Biochemist: The target is a DUF5519 family protein from Alphaproteobacteria.

Target sequence: MMTDQARSTLPREAKGPFAPPPILGGPAQVVADAIAAWPEVKATTHWHLNDQTRVDGIDFYVGPDELGHIHLDGTIHLATTLELGAEMAAEGLGKPFPWARGWTMASVNRLGPDVAVSLFRRNYDRLRPAAH

Starting minibinder sequence: MLSEEDYEELKKILEKMQEETGDLPPDALPNPDLMEDVYDFVKKVKKENPDGKEDLIKAFEKIVEVYGLFGKQKGEFYKKIFEEIWDFIEDEQ

The two are predicted to dock like this:
Amino acid sequence: MMTDQARSTLPREAKGPFAPPPILGGPAQVVADAIAAWPEVKATTHWHLNDQTRVDGIDFYVGPDELGHIHLDGTIHLATTLELGAEMAAEGLGKPFPWARGWTMASVNRLGPDVAVSLFRRNYDRLRPAAH
Amino acid sequence: MLSEEDYEELKKILEKMQEETGDLPPDALPNPDLMEDVYDFVKKVKKENPDGKEDLIKAFEKIVEVYGLFGKQKGEFYKKIFEEIWDFIEDEQ
């Protein structure tokens, strides 16, 4: 029995109401604006799961699939695969989130907006291959 | 000592962890979204009081005892996870 395996992410409906995303400001806003312009991307408020009246950032979805989210403080949490996350970590761009298999942590403030957008883009391309 | 607001937030997190893992083995992790909430909570608490690891863990233990959360094995596993997360955040300086 795999006793340390993380469970699948929750569907968006279980994470709180759909709502216009907050304004992040600064470099994080540049990143959010870029991602929101990509085909089939939906941006919505990222709520605290333990209190779905408290705003915590912006969630990005490609159709039904979570791409990742940016927190109010510029922290990035990407819903990658183990393989993609390992590539990002080997490049020094992010690190695995030990308590959720396949998720990668990064920071807009450490990377700058252009590199942060590129990380989201790599995951977006995985979720939405061009010949879809 | 945790603020009243942080204590109540910790209680909600722990109750959700029990709800999400009740039928799973004692060392099963909650879903990724809840683990992110746990991480973000610990990060906030550490930012508010960087020397407060023991205060956080004592609050964890009190909530588990008072509200009868988790069995002994699961409680020890999740306490260790909170300790690991606290230590992990220090490595991101």
């Amino acid at each position: 029995m795999m006793t340390d395996q993380a469970r699948s992410t929750l569907p968006r409906e279980a994470k709180g109401p759909f709502a216009p995303p907050p304004i992040l400001g600064g470099p994080a806003q540049v990143v959010a604006d870029a991602i929101a312009a990509w085909p089939e991307v939906k941006a919505t408020t990222h709520w605290h799961l333990n209190d779905q009246t408290r705003v915590d950032g912006i969630d990005f979805y490609v159709g039904p699939d979570e791409l990742g989210h940016i927190h109010l403080d510029g922290t990035i949490h990407l819903a990658t695969t183990l393989e993609l996350g390992a590539e990002m970590a080997a490049e020094g761009l992010g690190k695995p989130f030990p308590w959720a298999r396949g998720w990668t942590m990064a920071s807009v403030n450490r990377l700058g907006p252009d590199v942060a957008v590129s990380l989201f883009r790599r995951n977006y391309d995985r979720l939405r291959p061009a010949a879809h | 000592m945790l603020s009243e607001e942080d204590y109540e937030e910790l209680k909600k997190i722990l109750e959700k962890m029990q709800e999400e893992t009740g039928d799973l083995p004692p060392d099963a992790l909650p879903n990724p979204d809840l683990m992110e909430d746990v991480y973000d909570f610990v990060k906030k608490v550490k930012k508010e009081n960087p020397d407060g690891k023991e205060d956080l863990i004592k609050a964890f233990e009190k909530i588990v005892e008072v509200y009868g959360l988790f069995g002994k094995q699961k409680g020890e596993f999740y306490k260790k996870i909170f300790e690991e997360i606290w230590d992990f955040i220090e490595d991101e300086q």

All structures and binding outcomes here are computed predictions rather than measurements.

Would the D40H variant outcompete the starting design for the target?

Structural biologist: Yes, by a wide predicted margin. On binder helix 2, the aspartate hydrogen-bonds to target H71 but sits near the target's negative D56. Histidine keeps that bond, adds one to target H77 and rests against target H71 and T75. Less repulsion and a closer fit probably both help. This becomes the working design.

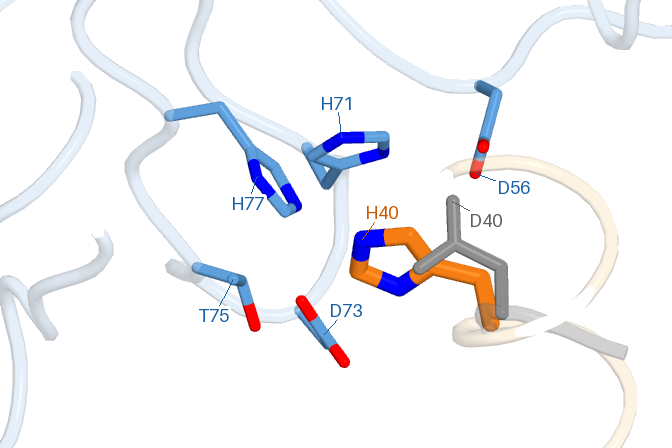
D40H is shown with the old side chain in gray, the new one in orange, and target D56, H71, D73, T75 and H77 in blue. Each close-up shows one of several predicted models, with close polar atoms joined by dashes; the text goes by what most predictions agree on, which may be fewer bonds.

Biochemist: Compared with the working design, does E84D improve binding?

Structural biologist: No, predicted binding is on a par. Either acid at this helix 4 position only grazes target W99, so shortening it changes little. E84 stays.

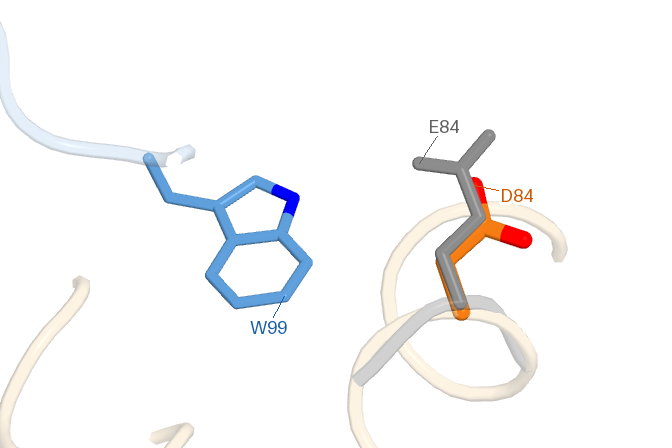
E84D is shown beside target W99.

Biochemist: Should I expect K44G to boost binding?

Structural biologist: No, expect no change. Glycine removes a helix 2 positive charge near target R54, but binder K12 loses a salt bridge to target D51, and binder D37 a hydrogen bond to target N50. These effects may cancel, and K44 stays.

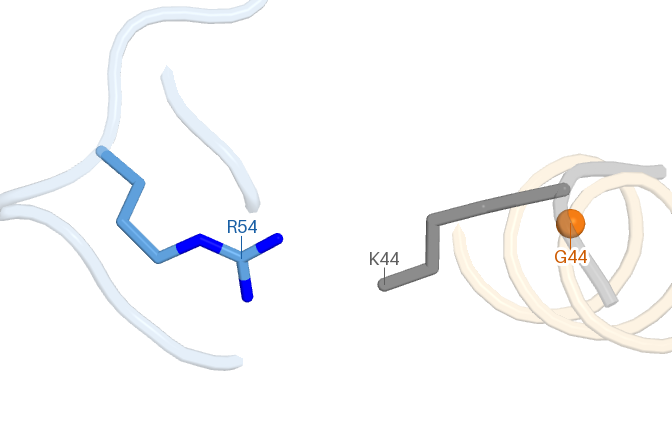
K44G is shown beside target R54.

Biochemist: Does E20P make a better or a worse binder?

Structural biologist: Neither; the predictions are comparable. The helix 1 glutamate only brushes target L49, and proline has no lasting contact, so there seems little to lose. The working design is unchanged.

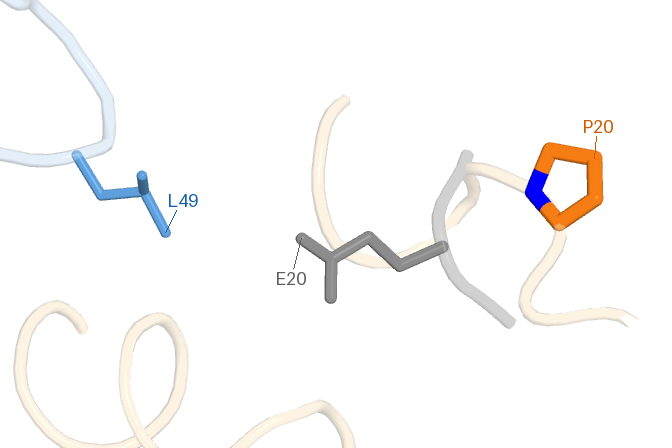
E20P is shown with target L49.

Biochemist: Suppose someone swaps in E84F. Is that an upgrade?

Structural biologist: No, a large predicted downgrade. Phenylalanine lies against target W99, which glutamate hardly reaches, and packing also increases elsewhere. The contacts don't explain the loss, and the substitution is dropped.

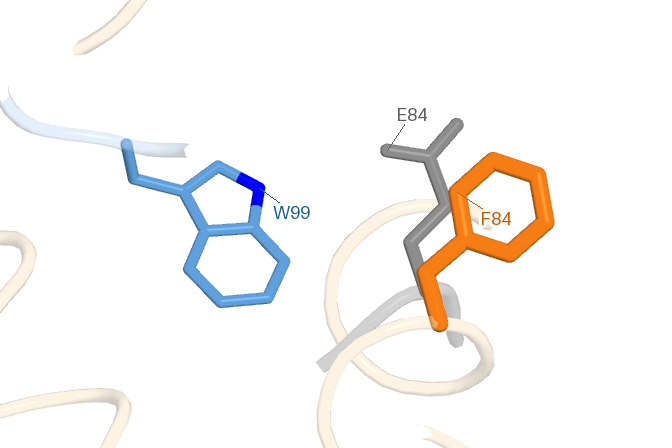
E84F is shown beside target W99.

Biochemist: Would the I13D variant outcompete the working design?

Structural biologist: Yes, it is predicted to. The helix 1 isoleucine leans on target N50, whereas aspartate hydrogen-bonds to it, which probably suits that polar amide better. Other contacts shift too, with binder I81 and E84 engaging target W99, so the new bond may not act alone. I13D is carried forward.

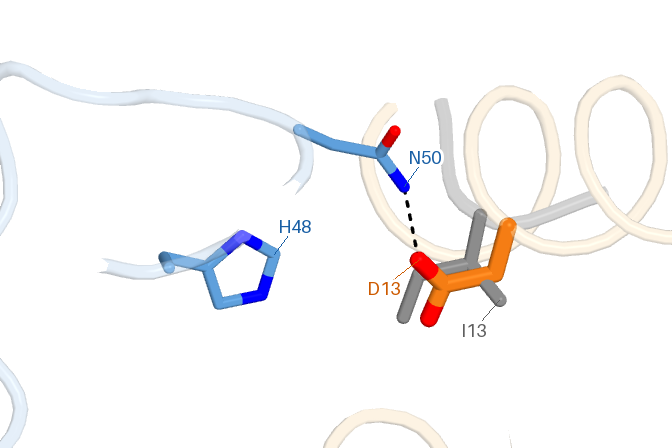
I13D is shown with target H48 and N50.

Biochemist: Does the E36S version have improved binding?

Structural biologist: No, predicted binding declines sharply. The helix 2 glutamate hydrogen-bonds to target H69 and lies against target H77 and F97. Serine bonds to target H69, H71 and H77 but loses the F97 contact, while binder H40 loses its bond to target H77. This histidine cluster may favor glutamate's charge and reach over a short hydroxyl. E36 stays.

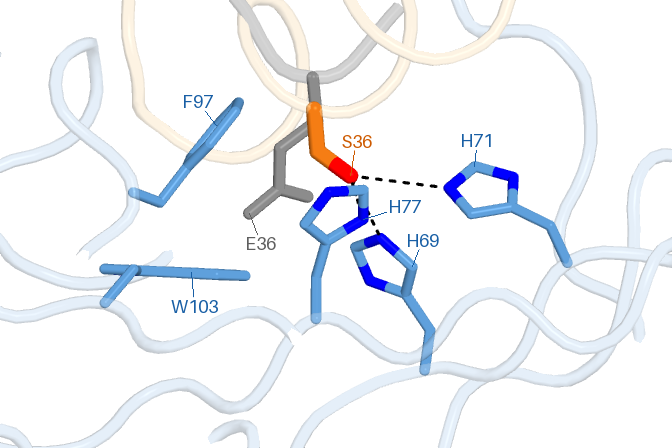
E36S is shown with target H69, H71, H77, F97 and W103.

Biochemist: Should I expect a boost from L34Q+H40D+F88E?

Structural biologist: No, expect a steep decline. On binder helix 2, Q34 keeps leucine's contact with target L49 and adds a hydrogen bond to target N50, but D40 loses the bond to target H77 and returns negative charge near target D56. On helix 4, E88 forms a salt bridge with target K95 but gives up phenylalanine's packing against target P98 and M105. Both losses may matter, though their shares can't be separated. None is kept.

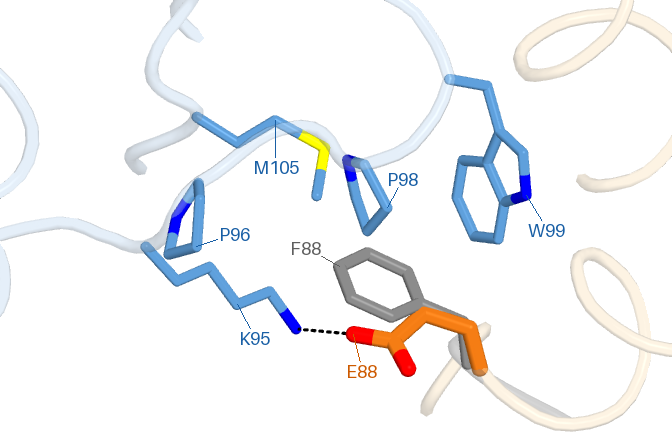
F88E is shown with target K95, P96, P98, W99 and M105.

Biochemist: Does D13Q+K16L+H40S make the binder better or worse?

Structural biologist: Worse, in the prediction. Binder Q13 touches target N50 without aspartate's hydrogen bond, while L16 settles against target L49 and N50, where lysine made scant contact. Binder S40 hardly reaches the target, giving up histidine's bonds and packing. Those losses plausibly outweigh the gains, but no single substitution can be blamed. The working design stands.

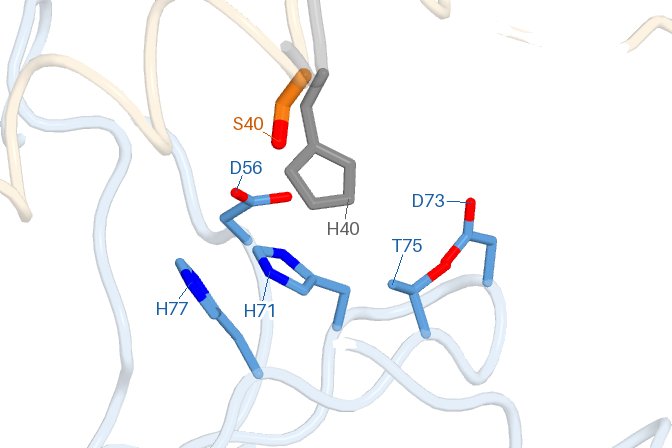
H40S is shown with target D56, H71, D73, T75 and H77.

Biochemist: Suppose N31S+D37V+I85M goes in. Would that be an upgrade?

Structural biologist: Yes, a predicted upgrade. The binder's loop residue S31 and helix 4 residue M85 keep their predecessors' contacts with target L10 and W99, respectively. On helix 2, V37 gives up aspartate's hydrogen bond to the target L49 backbone, but nestles against target H48 and L49 and removes a negative charge near target D56. That relief may contribute, although the gain belongs to the combination. All three are carried forward.

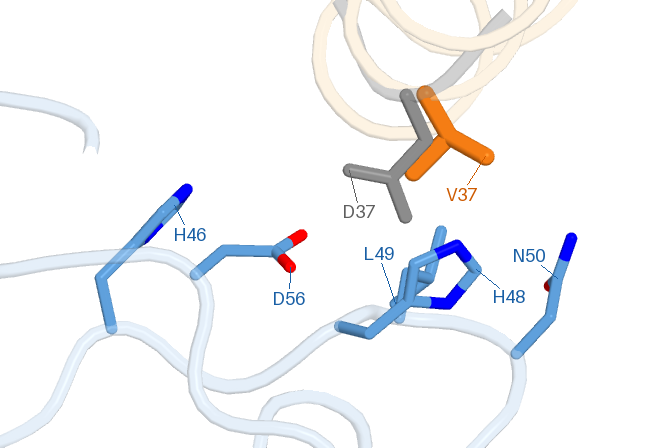
D37V is shown with target H46, H48, L49, N50 and D56.

Biochemist: Would the E84M variant outcompete this working design?

Structural biologist: No, it is predicted to lose. Methionine, like glutamate, only skims target W99. Elsewhere, binder E36 loses hydrogen bonds to target H46 and H71, so the cost may be indirect. E84 stays.

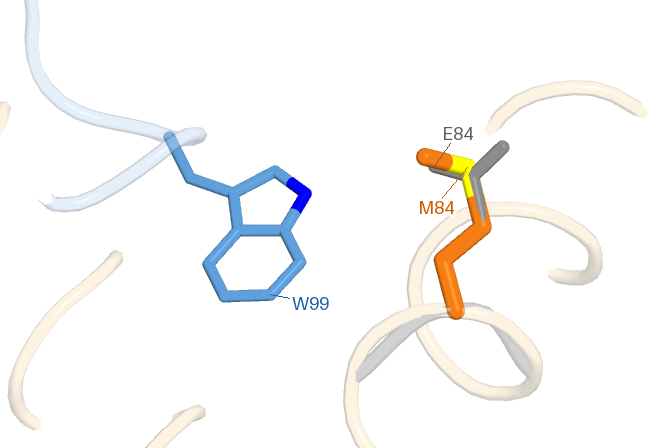
E84M is shown beside target W99.

Biochemist: Is binding improved with D33S?

Structural biologist: No, modelled binding falls a long way. Near the start of helix 2, aspartate forms a salt bridge with target K15, hydrogen-bonds to target S8 and touches target L10. Serine retains only the L10 contact, and neighboring binder residues S31 and P32 also lose packing. The carboxylate probably anchors this end of the helix, and D33 stays.

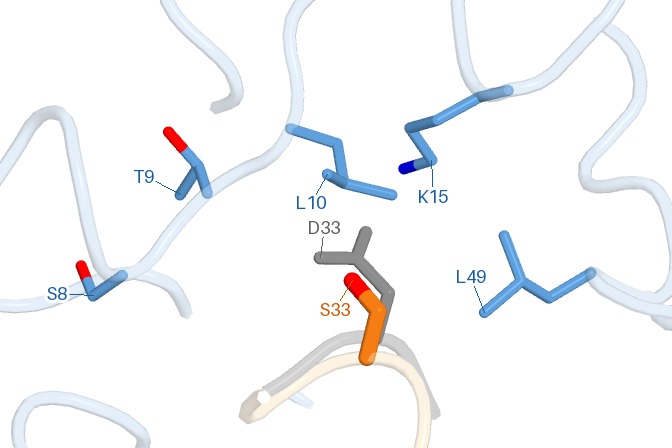
D33S is shown with target S8, T9, L10, K15 and L49.

Biochemist: Should I expect H40E to boost binding?

Structural biologist: No, expect a decline. Glutamate still rests on target H71, but lacks histidine's hydrogen bonds to target H71 and H77 and brings negative charge near target D73. As with aspartate, an acid seems poorly suited to a site flanked by acids. H40 stays.

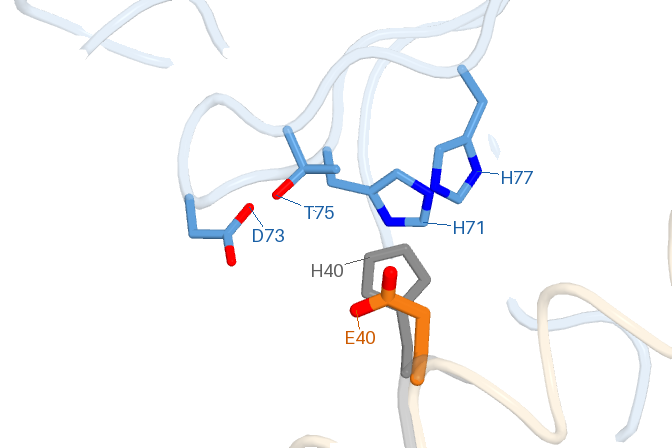
H40E is shown with target H71, D73, T75 and H77.

Biochemist: Does Y39F give a better or a worse binder?

Structural biologist: Neither; predicted binding stays comparable. Both rings reach from helix 2 to target F97 and M105, and phenylalanine also meets target W99. The hydroxyl appears dispensable on this hydrophobic patch, but the working design keeps Y39.

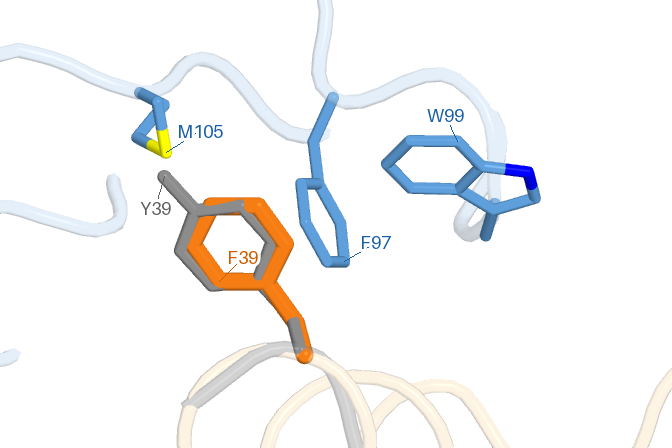
Y39F is shown with target F97, W99 and M105.

Biochemist: Suppose someone swaps in Y39F+H40Q+M85F. Is that an upgrade?

Structural biologist: No, a large computed downgrade. Binder F39 keeps tyrosine's contacts, and F85 adds target F97 to methionine's contact with target W99. Binder Q40 touches target H71 and H77 without histidine's hydrogen bonds. Since Y39F alone is neutral, suspicion falls on H40Q, M85F or the combination. None is kept.

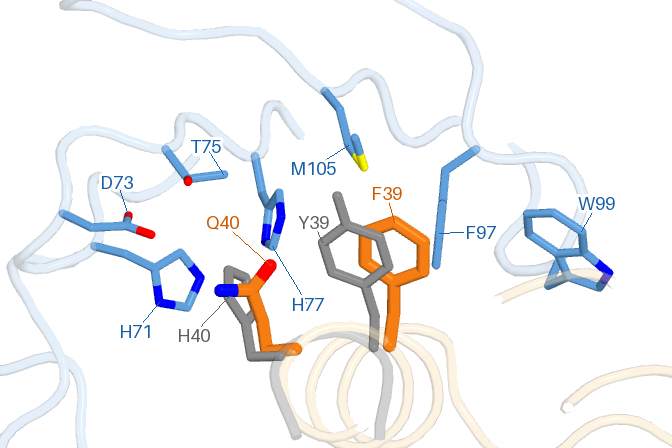
H40Q and Y39F are shown with target H71, D73, T75, H77, F97, W99 and M105.

Biochemist: Would the P32Y variant outcompete the working design?

Structural biologist: No, it is expected to lose. Tyrosine keeps proline's contacts with target T9, A100 and W103, and extends to hydrogen-bond with target H69 and H77. The extra contacts don't account for a decline. Perhaps proline better suits the start of helix 2, or tyrosine crowds the site used by binder E36. P32 stays.

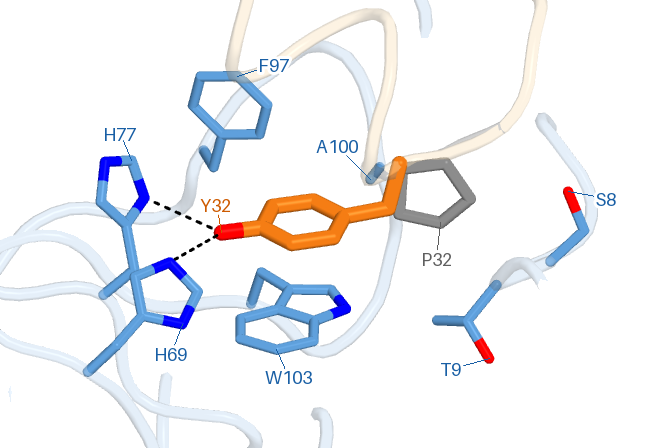
P32Y is shown with target S8, T9, H69, H77, F97, A100 and W103.

Biochemist: Does the F88Q version have improved binding?

Structural biologist: No, predicted binding declines. Phenylalanine spans target K95, P98, W99 and M105, whereas glutamine touches only P98 and W99. A polar amide probably covers this largely nonpolar surface less well than a ring. F88 stays.

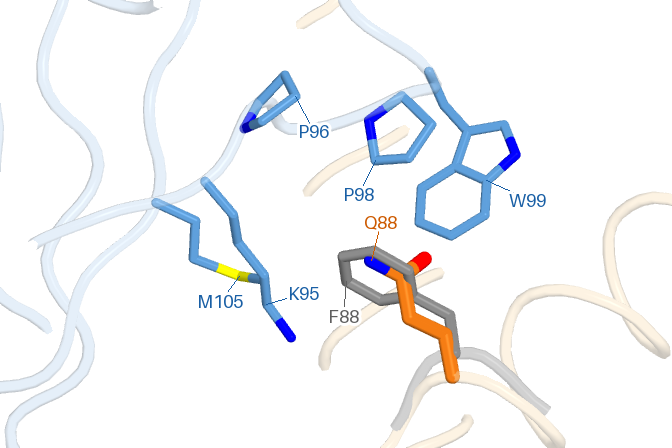
F88Q is shown with target K95, P96, P98, W99 and M105.

Biochemist: Which design comes out best overall?

Structural biologist: The one carrying I13D+N31S+D37V+D40H+I85M. Its predicted binding is far better than the starting design's, and its interface is modelled with confidence.

Final sequence: MLSEEDYEELKKDLEKMQEETGDLPPDALPSPDLMEVVYHFVKKVKKENPDGKEDLIKAFEKIVEVYGLFGKQKGEFYKKIFEEMWDFIEDEQ

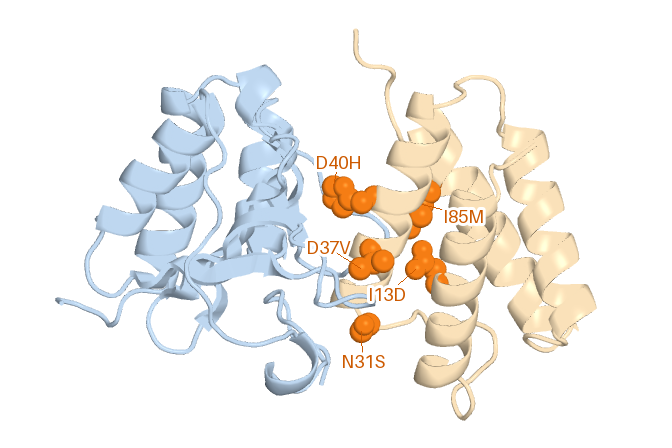
The final complex is shown with the target in pale blue, the binder in pale orange, and side chains that differ from the start as orange spheres.

Biochemist: What does this target want from a binder?

Structural biologist: The predictions favor an interface carried by binder helix 2, with glutamate at 36 and histidine at 40 engaging the target's histidine cluster, and aspartate at 33 pairing with target K15. They also favor proline at binder position 32, while either tyrosine or phenylalanine serves at 39. On the flanks, they favor binder F88 against the target's hydrophobic patch around W99, and binder D13 hydrogen-bonding to target N50. Binder S31, V37 and M85 are supported only as a set.

The predictions argue against acids at binder position 40, serine at 33 or 36, a polar replacement at 88, and large hydrophobic residues at 84. Additional contacts alone are a poor guide, as E84F and P32Y show: both touch more of the target, yet are predicted to bind less well.